Editing a minibinder against an MmcQ/YjbR family protein

Our target was an MmcQ/YjbR family DNA-binding protein from Bacillota, possibly a single domain of it, and our binder was a miniprotein of 87 residues.

The target sequence: MTSADWIKEAIQEKAGVEMDFKLEWDAFRFLLFHKMFAMLGYNKEREPILTLKLPPEEGAWYREEYDFITEGYYMNKVHWISIRYEETDQQLLAELMDKSYEHFLRTLTKKQQQQIYELQHGK

The starting binder: GPVTADISEEYGRDPEFRAFIARLLRELAALRRRLTADELRARVLARLEGSGLVDELSVLQFDYPDRVVFGVLDRDQAEAATIRVPR

In silico complex, binder last:
Amino acid sequence: MTSADWIKEAIQEKAGVEMDFKLEWDAFRFLLFHKMFAMLGYNKEREPILTLKLPPEEGAWYREEYDFITEGYYMNKVHWISIRYEETDQQLLAELMDKSYEHFLRTLTKKQQQQIYELQHGK
Amino acid sequence: GPVTADISEEYGRDPEFRAFIARLLRELAALRRRLTADELRARVLARLEGSGLVDELSVLQFDYPDRVVFGVLDRDQAEAATIRVPR
């Protein structure tokens, strides 16, 4: 299984996540309630990247700490990072995907958050 | 081929947005032989930001041998438009 396949499986295991493929973007999108929080595609150099939404301070810290983590490719620089995921291990990727998902959940309406909670707890 | 766009259903309900996109497509058609893809993206971003019609937007760029595609996302990461510029 390729690193891209593992990422797709790991993100989709999170409650409420929908995935689609945007052919013209050559990218998979990962959405909660029709809002994108992650994108799996390529940068301008055609390197495979995972782009995630994070709290600004956490995103800044990860970009400073790891050279394979950059500002979000064509995204709002404050809120997004891009990861050259073939250059790191699954443990860090899982951590970042979890952080992104949990951060994005908190931006949803209270009703939407309750729906996700119910899915996570046996629904 | 022509410069085209798909406008999302929600943004397409706004005739001001539709007219703005139409003007933008004509501008891009006039510029596509003179500007790089990066410069075209910068123009799209500047025009949309200046319009105020899409709040806190992002302009994604997808390069192909025969065209560049721009995805326009609003503050909620919902797609407002997709613009195709043949080159």

The site combined aromatic and methionine side chains on the target, including Trp25, Met36, Tyr74, Met75 and Trp80, with charged ones such as Lys22, Glu24, Lys35, Lys44 and Lys53. The binder faced it with strands, loops and its third helix. All the structures and outcomes here were computed, and none was measured. Each mutant was built on the running best and compared with it.

1. We began with V59A and V69F. Binder Val59, in the second strand, grazed target Tyr74, and Val69, in the third, grazed target Glu24. The pair made the binder bind far worse in the prediction. No reliable pose emerged. Shrinking one strand residue while enlarging another may have disturbed the binder's sheet, though neither edit was tested alone.

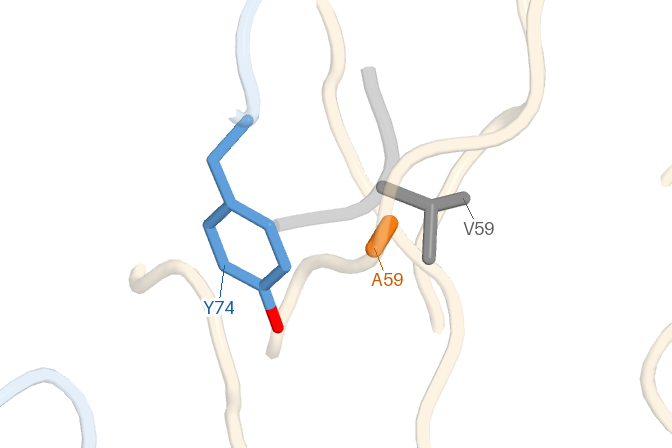
V59A beside target Tyr74, with the old side chain gray, the new one orange and target residues blue, as in all the close-ups. Here and below, any dashes link polar atoms that lie close in one sampled model; only those that persist from model to model count as bonds in the text.

2. Next came V69R with R84Y. Binder Val69 brushed target Glu24, while Arg84, in the fourth strand, lay against that glutamate and formed a salt bridge with it. Together these edits sharply reduced predicted binding. The model could not place the binder with confidence. Tyrosine cannot supply the positive charge of Arg84, and arginine may have fitted poorly in the valine's place.

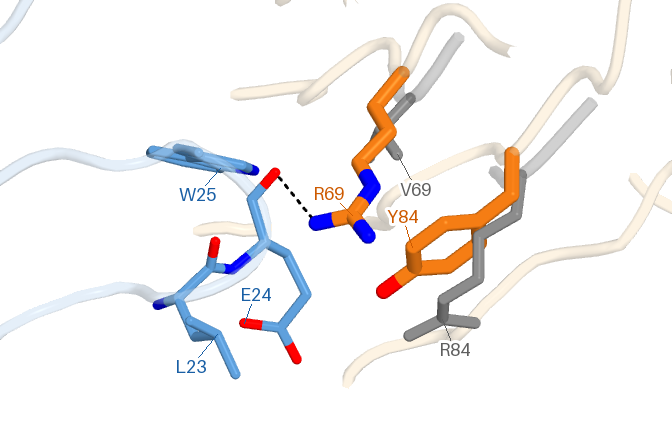
V69R and R84Y with target Leu23, Glu24 and Trp25.

3. This mutant carried T82N. Binder Thr82, in the fourth strand, made only glancing contact with target Glu24 and Trp25. When we put the edit in, predicted affinity fell steeply. The pose was uncertain, so contacts offered no explanation.

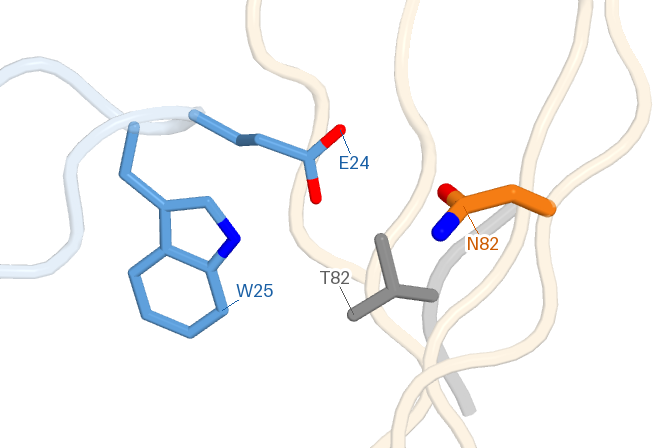
T82N, laid onto the earlier design's pose, with target Glu24 and Trp25.

4. D38Y changed the binder's third helix, where Asp38 formed a salt bridge with target Lys44. The mutant was predicted to bind about as well as the running best. Tyr38 found no lasting partner, and target Tyr74 lost binder Arg41 and Gln61 while gaining Phe62. The salt bridge seemed dispensable, perhaps because exposed charges are already well solvated by water.

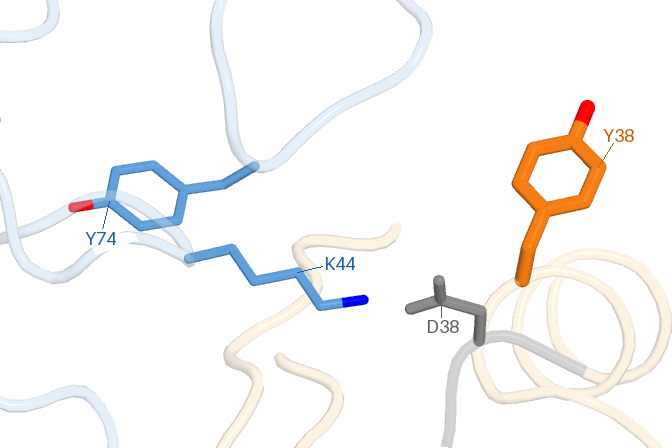
D38Y with target Lys44 and Tyr74.

5. We then combined E79G and R84Q. Binder Glu79, in a loop, paired with target Lys22, as Arg84 did with target Glu24. These edits left predicted binding essentially unaltered. Gly79 made no persistent contact and Gln84 only skimmed Glu24, but binder Thr82 now rested against that glutamate. This may have offset the lost salt bridges.

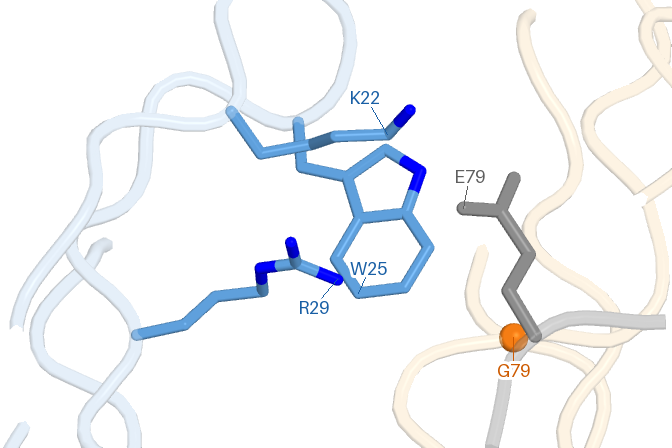
E79G with target Lys22, Trp25 and Arg29.

6. R41E came with Y64G. Binder Arg41, in the third helix, leaned on target Tyr74. Tyr64, in the second strand, lay against target Glu24 and hydrogen-bonded to its backbone. With both edits in, predicted affinity fell, and no dependable pose remained. Glycine removes the ring and its hydroxyl and tends to loosen strands, but the charge reversal could also have contributed.

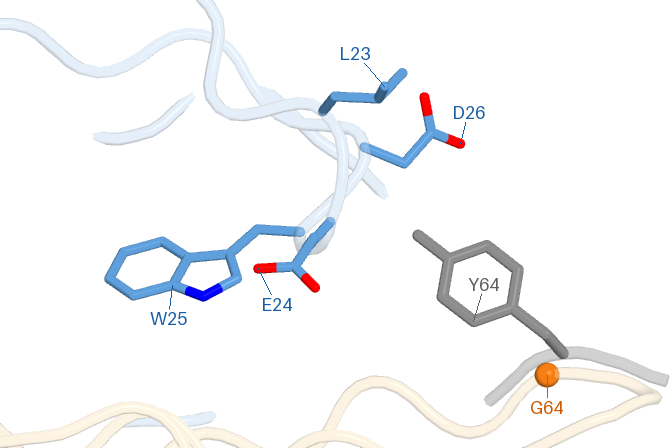
Y64G with target Leu23, Glu24, Trp25 and Asp26.

7. Here R84Y stood alone, replacing the binder arginine that paired with target Glu24. It made the binder bind worse in the model. Tyr84 still touched Glu24 without the salt bridge, and binder Asp76 gained one with target Lys35. Since glutamine had been tolerated here alongside E79G, the bulky ring may have mattered as well as the missing charge. The milder loss than in mutant 2 suggested that V69R had added harm there.

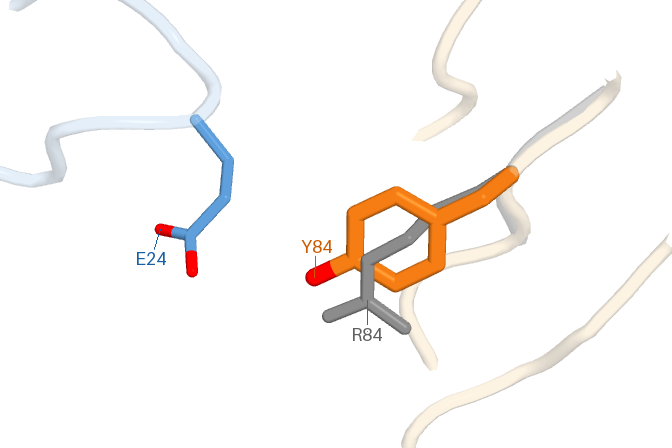
R84Y with target Glu24.

8. Now we tried Q77H with R84H. Binder Gln77, in a loop, sat against target Met36 and Trp80 and hydrogen-bonded to Lys53, while Arg84 paired with target Glu24. The edits did not appreciably alter predicted binding. His77 touched the same residues, hydrogen-bonded to Trp80 and made a backbone-to-backbone bond with Met36. His84 kept contact with Glu24 without a salt bridge, and binder Gln61 lost its hydrogen bond to target Tyr74. Gains and losses may have balanced.

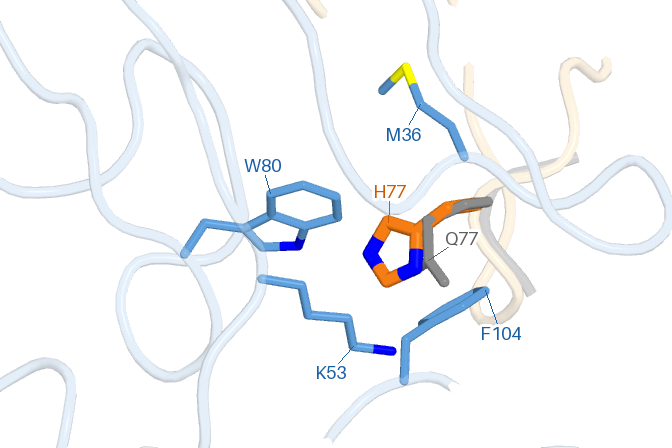
Q77H with target Met36, Lys53, Trp80 and Phe104.

9. D76N altered the neighbouring binder residue, Asp76, which rested against target Lys35. With this edit in place, predicted affinity held. Asn76 kept the contact, suggesting that a side chain of similar shape could serve without the negative charge.

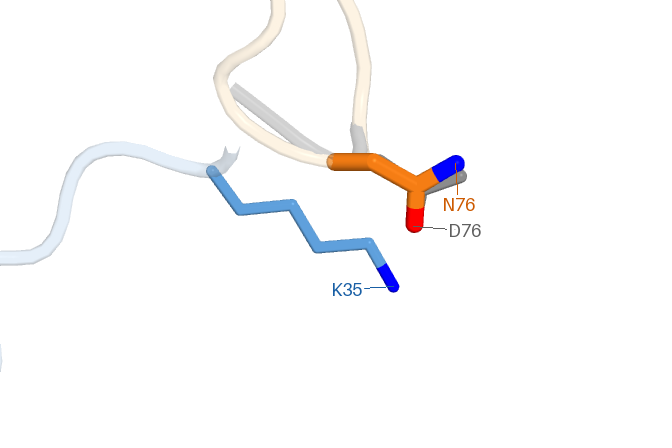
D76N with target Lys35.

10. This mutant joined D38N to L73F. Binder Asp38 paired with target Lys44, and Leu73, in the third strand, nestled against target Trp25 and Met75. The modelled binder bound worse. Asn38 lost the salt bridge, and Phe73 kept Trp25 but traded Met75 for Met36. Binder Asp76 gained a salt bridge with target Lys35, while target Tyr74 lost Arg41 and its hydrogen bond from Gln61. Because Asp38 had been replaceable, an oversized phenylalanine was the likelier cause.

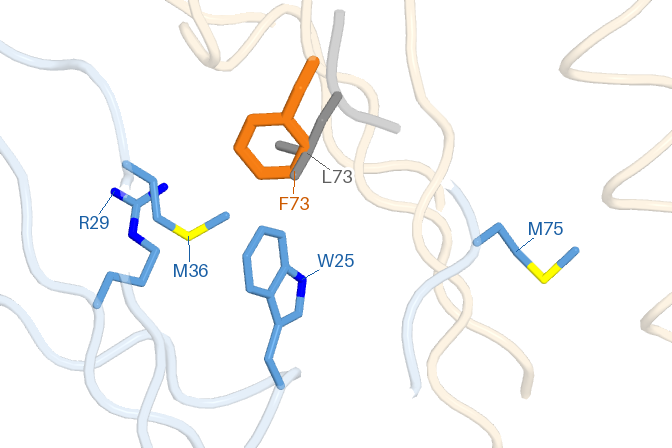
L73F with target Trp25, Arg29, Met36 and Met75.

11. D38E and R41A both changed the binder's third helix, where Asp38 met target Lys44 and Arg41 met target Tyr74. Predicted binding was largely unchanged. Neither new residue held on to the target. Binder Gln61 also lost its hydrogen bond to Tyr74, and Leu73 its contact with target Met75. This helix apparently contributed little, which pointed tentatively toward Y64G as the trouble in mutant 6.

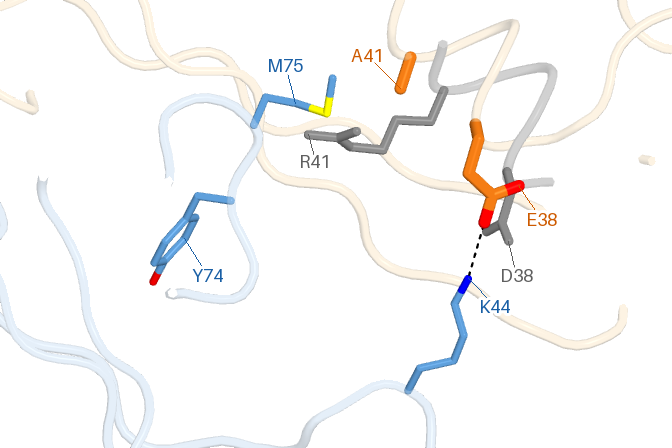
D38E and R41A with target Lys44, Tyr74 and Met75.

12. T82N returned, now with L35R. Binder Leu35, in a loop, had no regular contact with the target, and Thr82 grazed target Glu24 and Trp25. When we put both in, predicted affinity rose, and this mutant became the running best. Asn82 hydrogen-bonded to Trp25, Arg35 made no lasting contact, and binder Gln61 lost its hydrogen bond to target Tyr74. The asparagine's amide plausibly suited this spot, yet T82N alone had fared far worse. The contacts did not explain that reversal, so we carried both edits forward and credited the pair.

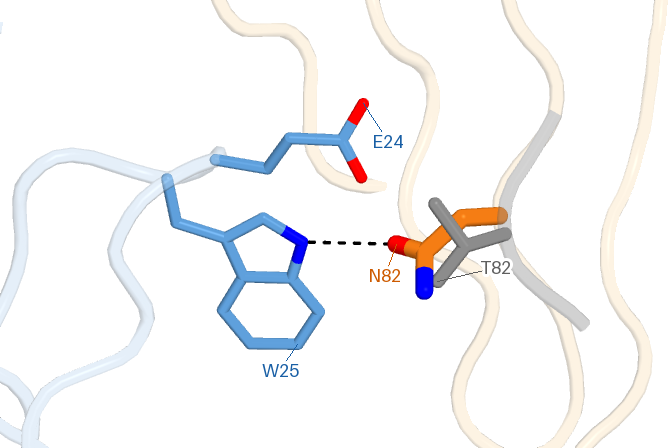
T82N with target Glu24 and Trp25.

13. On that background we made L60M and R67N. Binder Leu60, in the second strand, sat among target Trp25, Met39, Tyr74 and Met75, while Arg67, in the third, just reached target Glu24. The mutant was predicted to bind far worse and had no trustworthy pose. Flexible methionine may have filled the hydrophobic patch less well than branched leucine, but we could not separate the edits.

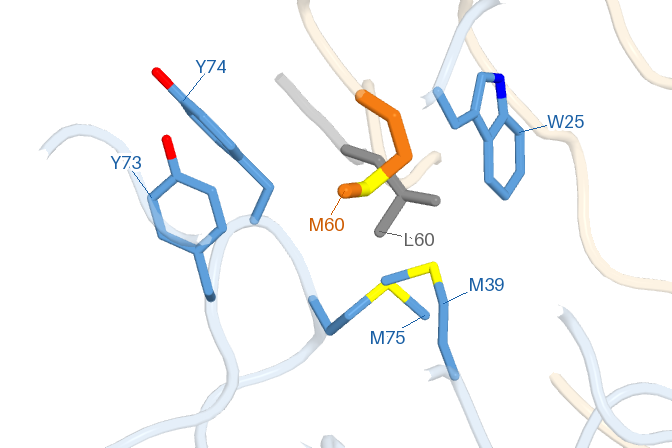
L60M with target Trp25, Met39, Tyr73, Tyr74 and Met75.

14. E56D was paired with Y64W. Binder Glu56, in a loop, hydrogen-bonded to target His79, and Tyr64 lay along target Glu24, bonding to its backbone. These edits greatly reduced predicted binding, leaving the binder's placement in doubt. Aspartate has a shorter reach, and tryptophan is bulkier and lacks the hydroxyl, so either hydrogen bond might have suffered.

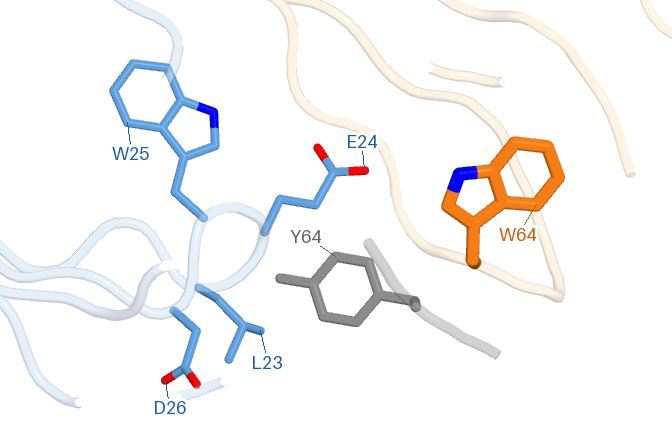
Y64W, laid onto the earlier design's pose, with target Leu23, Glu24, Trp25 and Asp26.

15. Q77G came by itself. In the running best, binder Gln77 touched target Met36 and Trp80, and its backbone hydrogen-bonded to that of Met36. With glycine there, predicted affinity rose greatly, and this became the running best. Gly77 kept only the backbone bond. Binder Tyr64 no longer lay against target Glu24, nor Glu79 against target Trp25. Lost contacts alone could not explain the gain. Glycine may have relieved crowding or allowed a backbone shape that was awkward for both glutamine and histidine.

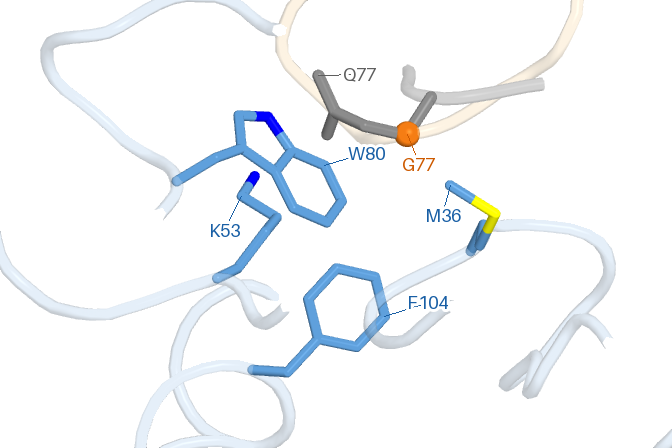
Q77G with target Met36, Lys53, Trp80 and Phe104.

16. We next added D38Y and Y64L. Binder Asp38 still paired with target Lys44, and Tyr64 still bonded to the backbone of target Glu24. The edits made the binder bind far worse in the prediction. Tyr38 had no stable partner, and Leu64 only brushed Glu24. D38Y had been neutral on the starting design, so the likelier cause was leucine, whose side chain cannot hydrogen-bond.

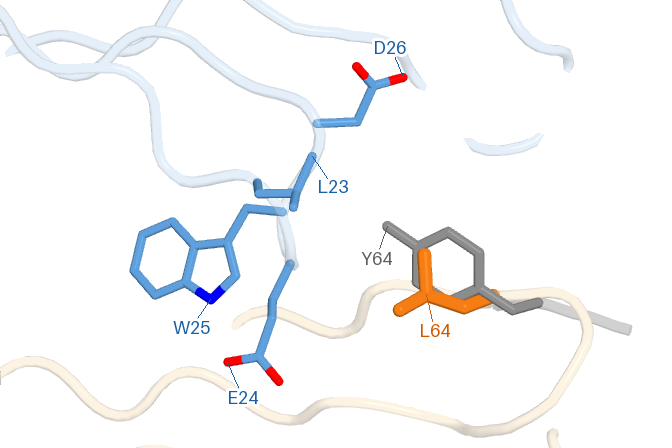
Y64L with target Leu23, Glu24, Trp25 and Asp26.

17. S58I went in with N82I. Binder Ser58, in the second strand, touched target Met75 and hydrogen-bonded to the backbone of target Asn76. Binder Asn82 now hydrogen-bonded to both Glu24 and Trp25 of the target. The pair strongly reduced predicted binding. Ile58 lay against target Trp80 instead, and Ile82 against Glu24. Nonpolar contact apparently could not replace the hydrogen bonds, though each edit's share was unknown.

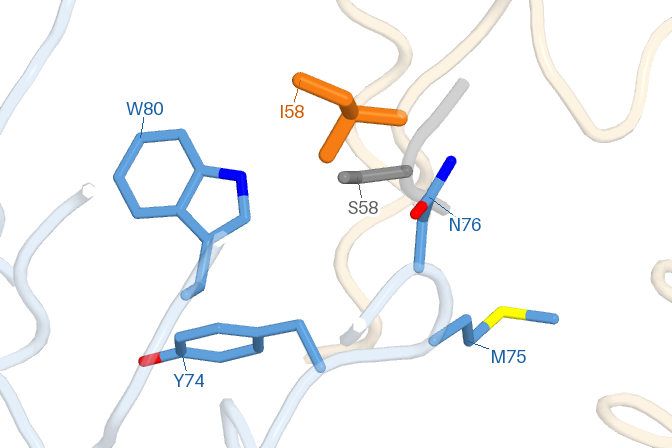
S58I with target Tyr74, Met75, Asn76 and Trp80.

18. E79D shortened binder Glu79, which by now formed salt bridges with target Lys22 and Arg29. When we put it in, predicted affinity stayed about level. Asp79 kept Arg29 but lost Lys22, consistent with the earlier tolerance of glycine here. The running best stayed as it was.

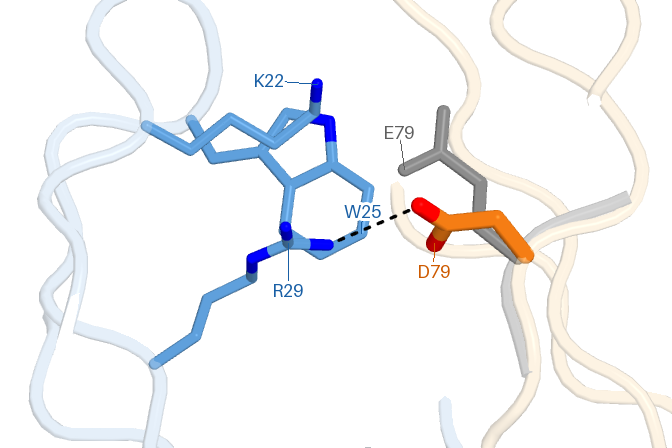
E79D with target Lys22, Trp25 and Arg29.

The best design overall was mutant 15, carrying L35R, Q77G and T82N. It had a confidently modelled interface and was predicted to bind far better than the start.

Its sequence: GPVTADISEEYGRDPEFRAFIARLLRELAALRRRRTADELRARVLARLEGSGLVDELSVLQFDYPDRVVFGVLDRDGAEAANIRVPR

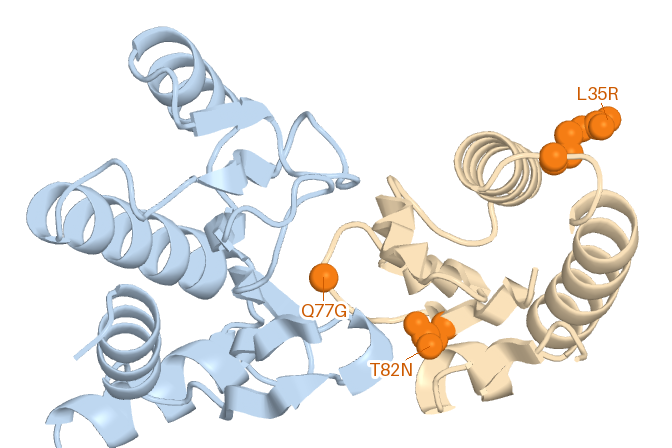
The whole final complex, with the target pale blue, the binder pale orange and the side chains that differ from the start as orange spheres.

So what did this target want? The predictions favored hydrophobic contact framed by well-placed hydrogen bonds. Binder Leu60 covered target Trp25, Met39 and Met75, with Phe62 also against Trp25. Around them, the predictions favored a small polar Ser58 bonding to the target's Asn76 backbone, Tyr64 bonding to its Glu24 backbone, and Asn82, accompanied by Arg35, bonding to Glu24 and Trp25. The clearest gain from a single edit was glycine at binder position 77, which met target Met36 backbone to backbone.

The charged binder residues at 38, 41, 76 and 79 looked more forgiving, and position 84 accepted glutamine or histidine in paired edits, though tyrosine alone was unfavorable. The predictions argued against replacing Tyr64, putting isoleucines at 58 and 82 together, enlarging Leu73 or Val69, and changing Leu60, with the caution that each of those changes was tested only alongside another edit.